Designing an antibody against a DUF4176 domain protein

How can an antibody grip a surface that mixes greasy side chains with polar groups? Burying methionines and aromatic rings is usually favorable, but a carboxylate or a stretch of exposed backbone needs a new partner when it loses its water. A site on the DUF4176 domain-containing protein from Erysipelotrichales presents all of these, largely on loops.

Target sequence: MLKEGTMVYFLMNGYVMSGQIMNVEGNEKEYTFSIEGYSGCEGPHVIYSNQIHYTVFLSQQEAEKYKDNPQMYLAAYC

Starting antibody Fv: VH: QVQLQQPGSELVRPGASVKLSCKASGYTFKNTYMHWVKQRPGQGLEWIGNILYFDGKTNYNEKFKRKATLTVDTSSNTAYMELSSLTSEDSAVYFCTVFGLEYWGQGTSVTVSS VL: DVVMTQTPLSLPVSLGDQASISCRSSQSLLFIPGINLLHWYLQKPGQSPKLLIYKASNRHSGVPDRFSGSGSGTDFTLKISRVEAEDLGVYFCSQGLQKPVTFGGGTKLEIK

This is the structural model for those sequences.
């Protein structure tokens, strides 16, 4: 379970963006959070823990592996 | 607290253009999209498009690509939509909305009157 | 475009009744396992839409627990367990999975 303030990385318009997580709610198996200063096109500003390694990444290097795969963009579904 | 301020109404003539504003406050803007939605009686809700504050890049519904132009002014945290070559079909309420359509402005009622 | 079909178009009820509204999409709205990008809104006369349910089954902040959403893939349902006067208005579903964002035609919840 990620802690509040953890830096996460995501793709927006071909750029790797970053932000700190906040509003962590839930348990070790299933939790939600938001990213400070971000709003995507996935509905309300709530990111599910199973989006980690799909649309939200734990390092810049991890996020950069998916720059050429637009289905992995957090904002791709607008 | 998220707030989206829109003027209440605009009266315009056919063939003219109108530029609608949406002044945003209460959140950090640079990594956010502003969306625009049209509502006419009998047509329901139609998504027009969005714009990313960071780089001004837009995504349009193809139906509105020749009708609407979206811009942002990051210094004033204001998004704009310009509607061109107005006809009676453009008479509608136009909403701005953020966070994947979570928070909505009050809407601007555009009336195109001959 | 993803076509969103709502039924019924009009739903007359008495206060205290259960109400059920259906939304069907022309394509699956499954984004990743367990997450469907299907949302429900209530619009009261003269107001902007208000988000009720996001990602099929999650109540937005401040939404009473008498509202529930269910479904997956292409078939989704909004239920109101005991209709109150403040619940009257037009309900819309939307999908946010594919551009353009599209909406159902609406369901007017009204008194018999």
């Amino acid at each position: 379970m990620l802690k509040e303030g953890t830096m996460v990385y995501f793709l927006m318009n071909g750029y790797v963006m970053s932000g700190q997580i906040m509003n962590v709610e839930g348990n070790e198996k299933e939790y939600t959070f938001s990213i400070e200063g971000y709003s995507g096109c996935e509905g309300p500003h709530v990111i599910y823990s199973n989006q980690i390694h799909y649309t939200v990444f734990l390092s810049q290097q991890e996020a950069e592996k998916y720059k050429d795969n637009p289905q992995m963009y957090l904002a791709a579904y607008c | 607290q998220v707030q989206l301020q829109q003027p209440g109404s605009e009266l315009v003539r056919p063939g003219a253009s109108v530029k609608l504003s949406c002044k945003a406050s209460g959140y950090t803007f640079k990594n956010t999209y502003m969306h625009w939605v049209k509502q006419r009686p009998g047509q329901g809700l139609e998504w027009i498009g969005n714009i990313l504050y960071f780089d001004g890049k837009t995504n349009y519904n193809e139906k509105f690509k020749r009708k609407a132009t979206l811009t942002v002014d990051t210094s004033s945290n204001t998004a704009y939509m310009e509607l061109s070559s107005l006809t009676s079909e453009d008479s509608a309420v136009y909403f701005c909305t953020v966070f994947g359509l979570e928070y909505w402005g009050q809407g601007t009622s555009v009336t195109v009157s001959s | 475009d993803v076509v969103m079909t709502q039924t019924p178009l009009s739903l007359p009820v008495s206060l205290g009744d259960q109400a059920s509204i259906s939304c069907r999409s022309s394509q699956s709205l499954l984004f990743i396992p367990g997450i469907n990008l299907l949302h429900w809104y209530l619009q009261k006369p003269g107001q902007s839409p208000k988000l009720l349910i996001y990602k099929a089954s999650n109540r937005h902040s401040g939404v009473p627990d008498r509202f529930s959403g269910s479904g997956s893939g292409t078939d989704f349902t909004l239920k109101i367990s005991r209709v109150e006067a403040e619940d009257l208005g037009v309900y819309f579903c939307s999908q946010g999975l594919q551009k353009p964002v599209t909406f159902g035609g609406g369901t007017k919840l009204e008194i018999k």

Every structure and outcome here is computed, and none has been confirmed by experiment. Numbering runs sequentially along each chain. Antibody residues are always marked heavy or light, and all others belong to the target. Each mutant is compared with the baseline, the best design so far.

1. Q: What comes of swapping light lysine 99 to tryptophan? A: A large predicted gain, making this the baseline. In CDR-L3, the lysine rests against the target's terminal Cys78, whereas the tryptophan lies on Ala75 and Ala76. A broad ring probably covers these small nonpolar residues better than a flexible, charged chain can. Light Phe31 also gains contacts, while light Pro33 loses a hydrogen bond.

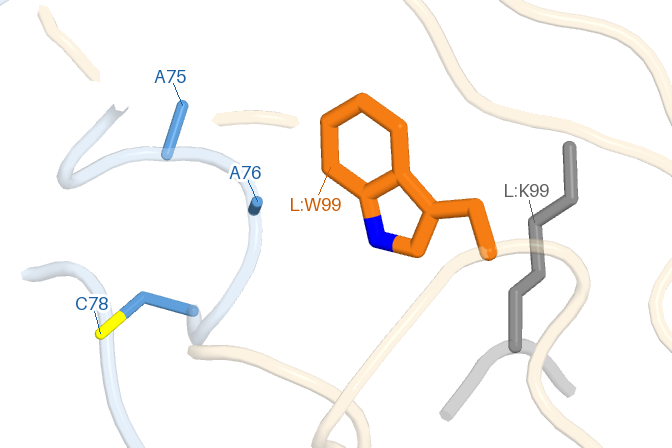
Light lysine 99 (gray) to tryptophan (orange), with target Ala75, Ala76 and Cys78 (blue). The close-ups each come from a single predicted structure, whose polar contacts are dashed; the description keeps to bonds found in a majority of the models.

2. Q: How does light tyrosine 54 to lysine fare? A: Computed binding goes down sharply, and the baseline stays. This framework tyrosine lies along target Glu42, Gly43 and Pro44. Lysine forms a salt bridge with Glu42 but leaves the other two, suggesting that a charge pair cannot replace the ring's coverage of the loop.

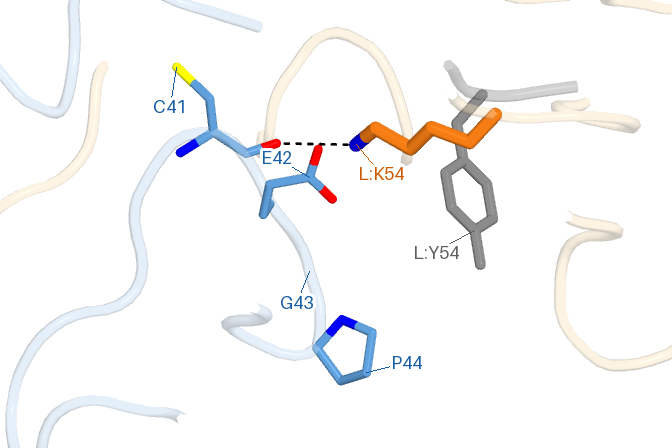
Light tyrosine 54 to lysine, with target Glu42, Gly43 and Pro44.

3. Q: What about heavy asparagine 31 to phenylalanine with heavy lysine 57 to glutamate? A: The pair is predicted to impair binding and is dropped. In CDR-H1, phenylalanine keeps target Met12 and Tyr38 and adds Met17 and Gly37, but heavy Tyr33 loses Met12. In CDR-H2, glutamate touches Asn13 as lysine does. These contacts do not clearly explain the loss.

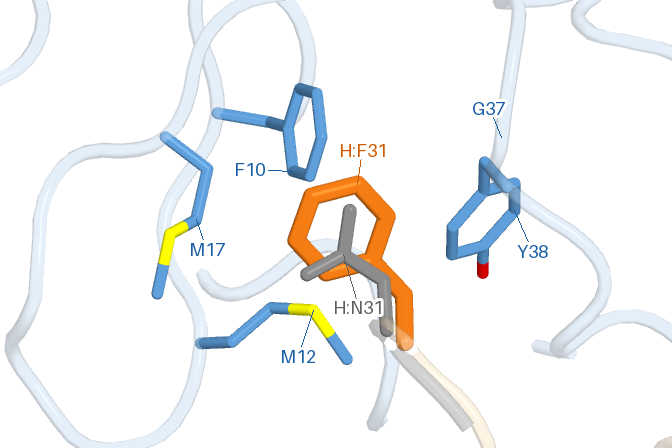
Heavy asparagine 31 to phenylalanine, with target Met12, Met17, Gly37 and Tyr38.

4. Q: What follows from heavy leucine 52 to phenylalanine with heavy glycine 100 to methionine? A: A predicted loss, so neither is kept. The CDR-H2 ring adds target Asn13 to leucine's Met12 contact, and the CDR-H3 methionine presses on Cys78, which glycine only grazes. Meanwhile heavy Phe54 loses Met17. Either bulky swap may be disturbing its neighbors.

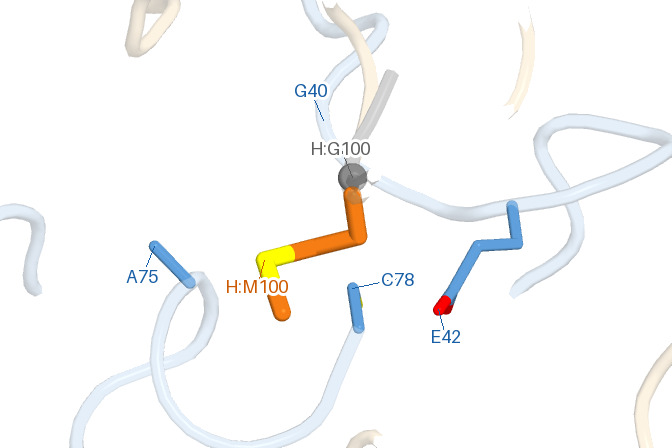
Heavy glycine 100 to methionine, with target Gly40, Glu42, Ala75 and Cys78.

5. Q: What does heavy phenylalanine 99 to methionine do? A: This mutant is less likely to bind, by the model, and is set aside. Both CDR-H3 residues touch target Ser39 and His45, but a backbone hydrogen bond with Glu42 gives way to one with His45. A rigid ring may position this backbone better.

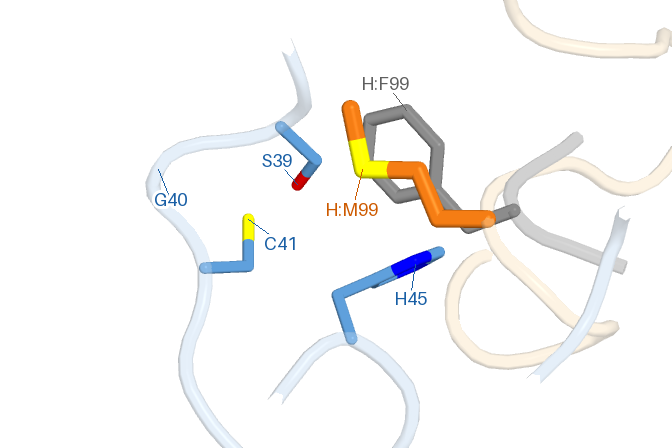
Heavy phenylalanine 99 to methionine, with target Ser39, Cys41 and His45.

6. Q: How about heavy asparagine 31 to isoleucine with heavy tyrosine 33 to tryptophan? A: They are predicted to diminish binding greatly, and the baseline stands. The asparagine meets target Met12 and Tyr38, while the tyrosine touches Met12 and Ala75 and hydrogen-bonds to Asn13. The mutant cannot be placed reliably on the target, so contacts cannot explain the loss.

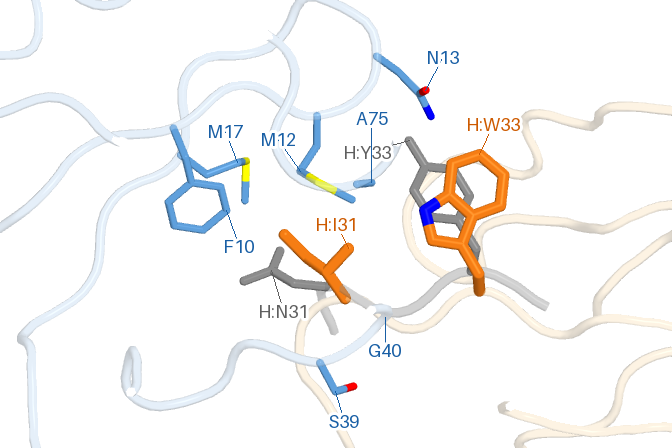
Heavy asparagine 31 to isoleucine and heavy tyrosine 33 to tryptophan, with target Met12, Asn13 and Ala75.

7. Q: What happens with heavy asparagine 31 to tyrosine plus light leucine 97 to phenylalanine? A: Computed binding goes up, and both enter the baseline. Beyond target Met12 and Tyr38, the tyrosine reaches Phe10, Met17 and Gly37, and it hydrogen-bonds to the backbones of Ser18 and Gly37. In CDR-L3, phenylalanine keeps leucine's contact with Tyr77. Both rings plausibly suit these largely nonpolar surfaces, but their contributions cannot be separated.

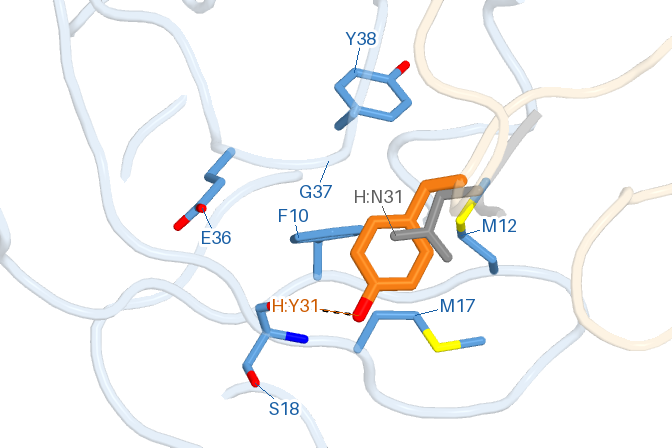
Heavy asparagine 31 to tyrosine, with target Phe10, Met12, Met17, Ser18 and Tyr38.

8. Q: And heavy aspartate 55 to leucine with heavy phenylalanine 99 to tyrosine? A: The pair is predicted to improve binding and is carried forward. In CDR-H2, aspartate hardly reaches target Asn13, whereas leucine settles against Tyr15 and Met17. The tyrosine keeps Ser39, His45 and the backbone bond with Glu42 but loses Cys41. Leucine's hydrophobic packing is a possible cause, though neither swap is tested alone.

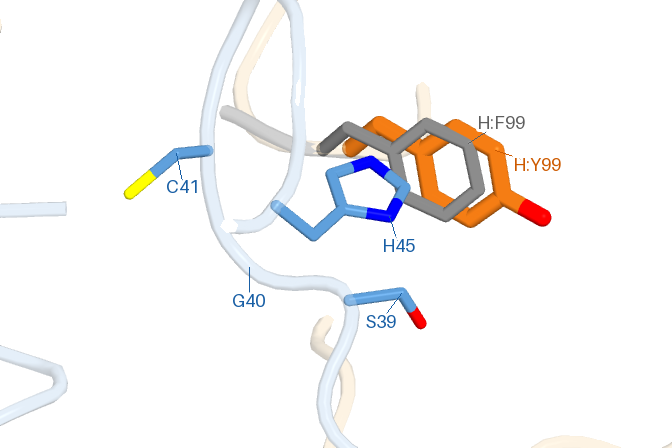
Heavy phenylalanine 99 to tyrosine, with target Ser39, Cys41 and His45.

9. Q: What does heavy lysine 57 to glutamate do by itself? A: Computed binding holds about level, so the baseline keeps lysine. Both side chains touch target Asn13 and Tyr15, and glutamate adds a hydrogen bond to Tyr15. Beside these uncharged partners, the sign of the charge seems to matter little.

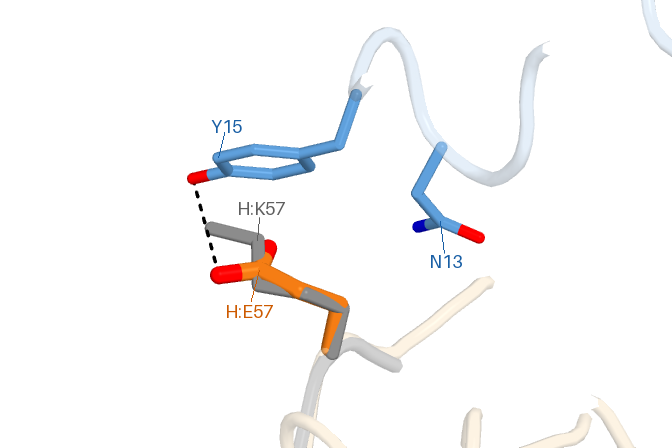
Heavy lysine 57 to glutamate, with target Asn13 and Tyr15.

10. Q: What if heavy tyrosine 31 to phenylalanine accompanies heavy lysine 57 to glutamate? A: Little change is predicted, and the baseline stays. Glutamate behaves as before. Phenylalanine loses the contact and hydrogen bond with target Ser18 but retains Phe10, Met12, Met17, Gly37 and Tyr38. The hydroxyl therefore appears dispensable here.

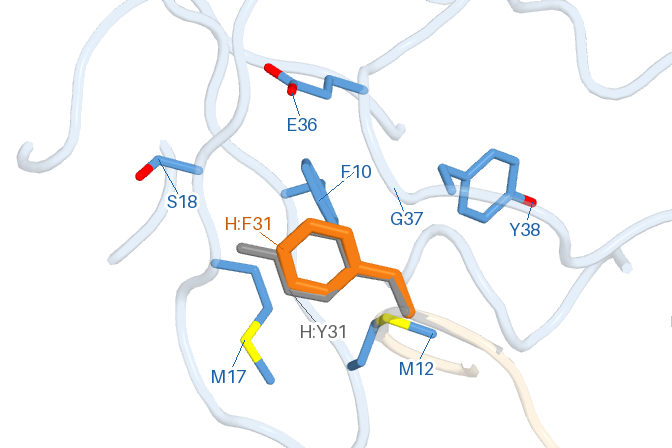
Heavy tyrosine 31 to phenylalanine, with target Phe10, Met12, Met17, Ser18 and Tyr38.

11. Q: How do heavy leucine 55 to alanine and light isoleucine 35 to tyrosine fare together? A: The predicted loss is large, and both are dropped. Alanine gives up target Met17 and only brushes Tyr15. In CDR-L1, tyrosine touches Tyr48 as isoleucine does, and elsewhere light Trp99 loses Ala75. Lost hydrophobic packing may be responsible, although the new ring could also contribute.

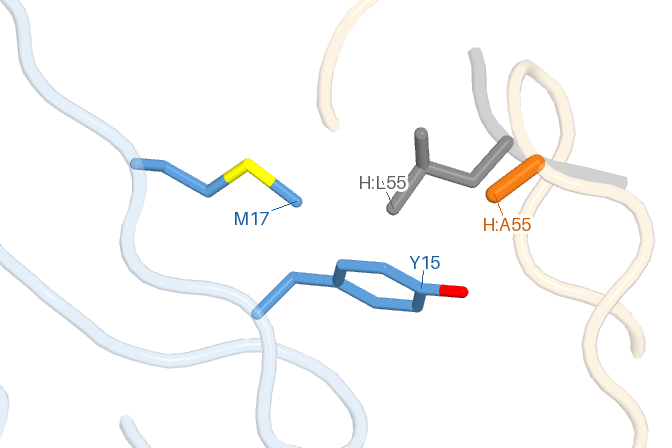
Heavy leucine 55 to alanine, with target Tyr15 and Met17.

12. Q: What is the effect of light phenylalanine 97 to tyrosine? A: The mutant is about as likely to bind, by the model, so phenylalanine remains. Either ring rests on target Tyr77, and the added hydroxyl apparently finds no useful partner.

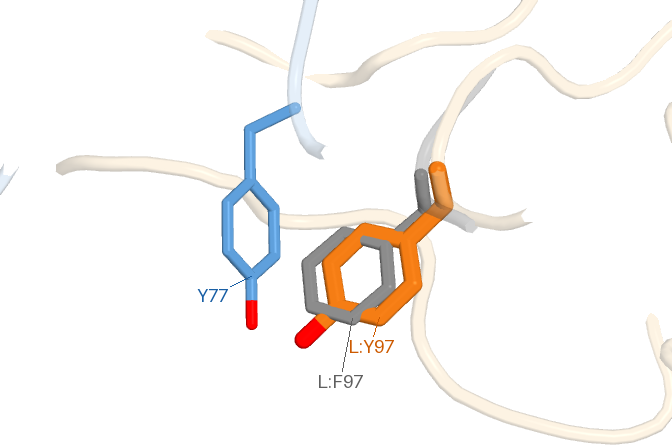
Light phenylalanine 97 to tyrosine, with target Tyr77.

13. Q: What about light tyrosine 54 to methionine? A: It is predicted to impair binding severely and is discarded. Tyrosine covers target Glu42, Gly43 and Pro44, while the mutant yields no trustworthy arrangement to inspect. With both lysine and methionine faring poorly, this loop seems to prefer a flat ring to a flexible chain.

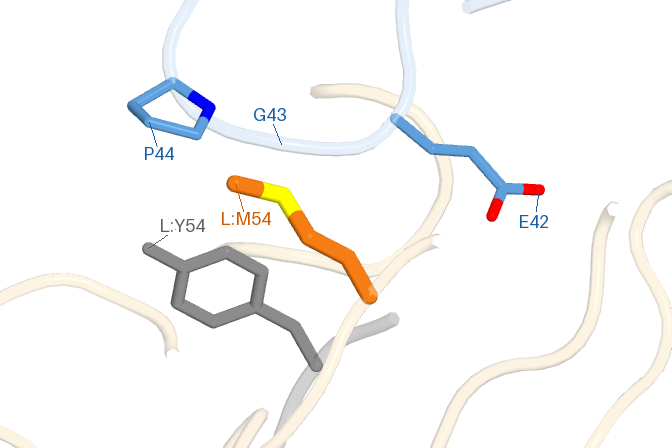
Light tyrosine 54 to methionine, with target Glu42, Gly43 and Pro44.

14. Q: What comes of heavy tyrosine 33 to valine with heavy lysine 57 to glutamate? A: They are predicted to boost binding, and both join the baseline. Valine surrenders tyrosine's contacts with target Asn13 and Ala75 and only skims Met12. Glutamate hydrogen-bonds to Asn13, and heavy Phe29 and heavy Lys30 now engage Gly37. Because glutamate alone changes little on the same baseline, valine appears to make the difference, alone or in partnership, perhaps by letting CDR-H1 resettle.

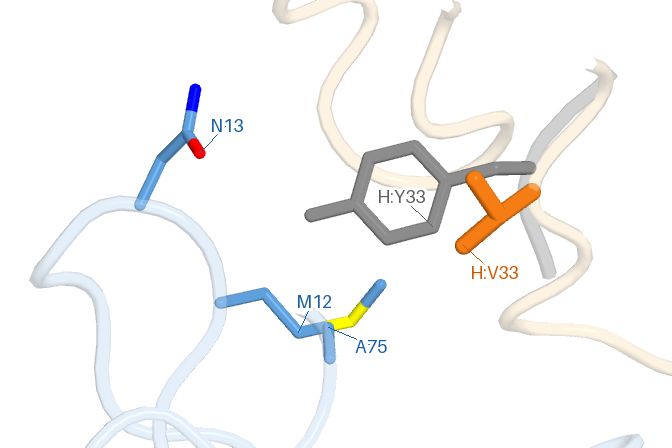
Heavy tyrosine 33 to valine, with target Met12, Asn13 and Ala75.

15. Q: And heavy valine 33 to methionine with heavy asparagine 59 to leucine? A: Computed binding goes down, leaving the baseline unchanged. Methionine reaches farther than valine, onto target Met12, Asn13 and Ala75, but the CDR-H2 leucine forfeits asparagine's hydrogen bond to Asn13. Heavy Phe54 also loses Met17, and heavy Leu55 loses Met12. Renewed bulk or the missing bond could be the cause.

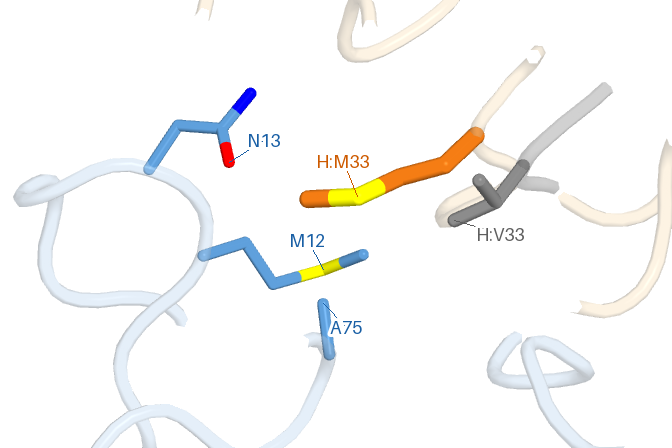
Heavy valine 33 to methionine, with target Met12, Asn13 and Ala75.

16. Q: What does light tryptophan 99 to lysine do on this baseline? A: It brings a large predicted loss, so tryptophan stays. The packing on target Ala75 and Ala76 disappears, and lysine finds no lasting partner. This mirrors the first mutant and suggests that the ring still matters after the intervening swaps.

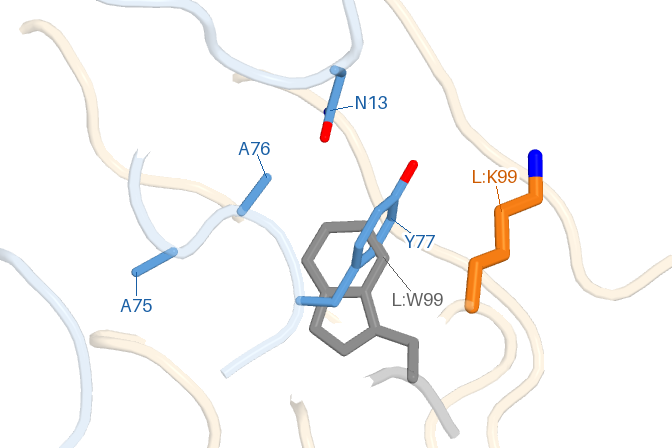
Light tryptophan 99 to lysine, with target Ala75, Ala76 and Tyr77.

17. Q: How about heavy asparagine 59 to methionine with light phenylalanine 97 to leucine? A: The mutant is less likely to bind, by the model, and is not kept. Methionine touches target Asn13, Pro70 and Tyr73 but lacks asparagine's hydrogen bond to Asn13, and heavy Glu57 loses its own. Leucine leaves Tyr77. The new contacts seem not to repay these losses, and either swap could be responsible.

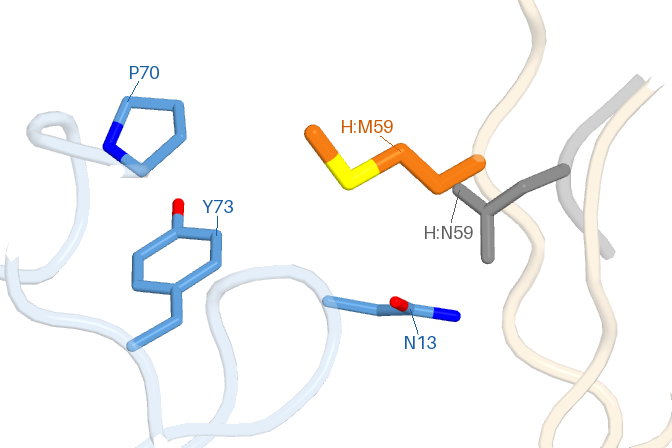
Heavy asparagine 59 to methionine, with target Asn13, Pro70 and Tyr73.

18. Q: What happens with light glycine 96 to phenylalanine plus light tryptophan 99 to phenylalanine? A: The pair is predicted to diminish binding, and the baseline holds. Light Phe96 touches target Cys78 but loses glycine's backbone hydrogen bond to it, while light Phe99 lets go of Ala75 and Ala76. Target Glu42 also loses hydrogen bonds to CDR-H3 and sits near the like charge of heavy Glu102. Redistributing bulk in CDR-L3 may unsettle both chains' contacts.

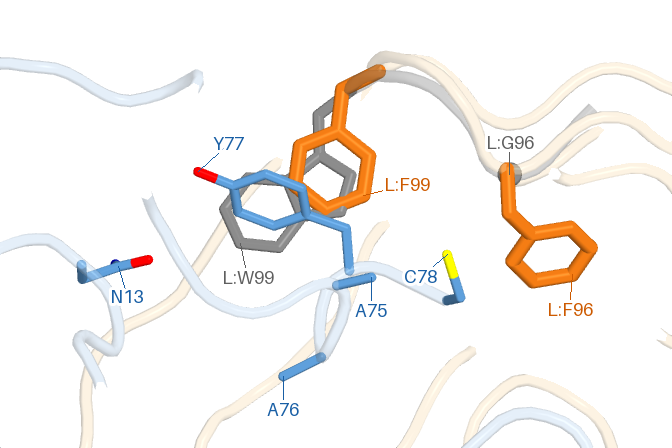
Light glycine 96 and light tryptophan 99, each to phenylalanine, with target Ala75, Ala76 and Cys78.

The best design overall is mutant 14, with a confidently modelled interface and a large predicted gain over the start. It carries heavy Tyr31, heavy Val33, heavy Leu55, heavy Glu57, heavy Tyr99, light Phe97 and light Trp99.

Final sequence: VH: QVQLQQPGSELVRPGASVKLSCKASGYTFKYTVMHWVKQRPGQGLEWIGNILYFLGETNYNEKFKRKATLTVDTSSNTAYMELSSLTSEDSAVYFCTVYGLEYWGQGTSVTVSS VL: DVVMTQTPLSLPVSLGDQASISCRSSQSLLFIPGINLLHWYLQKPGQSPKLLIYKASNRHSGVPDRFSGSGSGTDFTLKISRVEAEDLGVYFCSQGFQWPVTFGGGTKLEIK

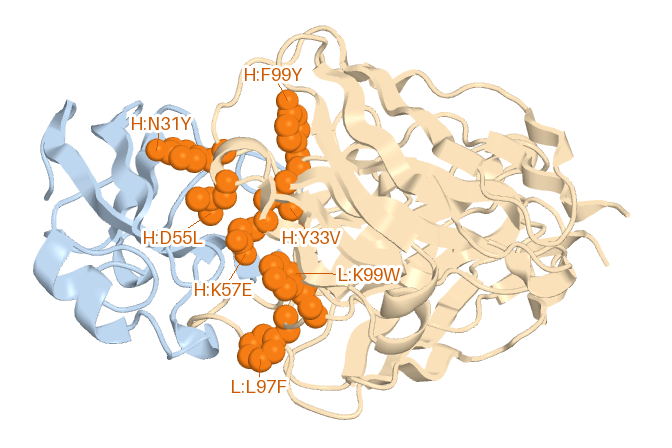
The whole final complex, with the target pale blue, the antibody pale orange and side chains that differ from the start as orange spheres.

What does this target want from a binder? The predictions most clearly favor aromatic rings at three positions: tryptophan at light 99 over target Ala75 and Ala76, tyrosine at light 54 along Glu42 to Pro44, and phenylalanine or tyrosine at heavy 99 against Ser39 and His45.

With less certainty, since the evidence comes mostly from paired swaps, they favor a ring at heavy 31 against target Phe10, Met12 and Met17, leucine at heavy 55 on Tyr15 and Met17, and a ring at light 97 on Tyr77. They also lean toward compact valine at heavy 33, glycine at light 96, and hydrogen-bonding partners for Asn13, such as heavy Asn59.

The predictions argue against trading the key rings for flexible chains, even to gain a salt bridge, and more tentatively against adding bulk at heavy 33, heavy 100 or light 96. At this site, extra contacts alone are a poor guide to computed binding.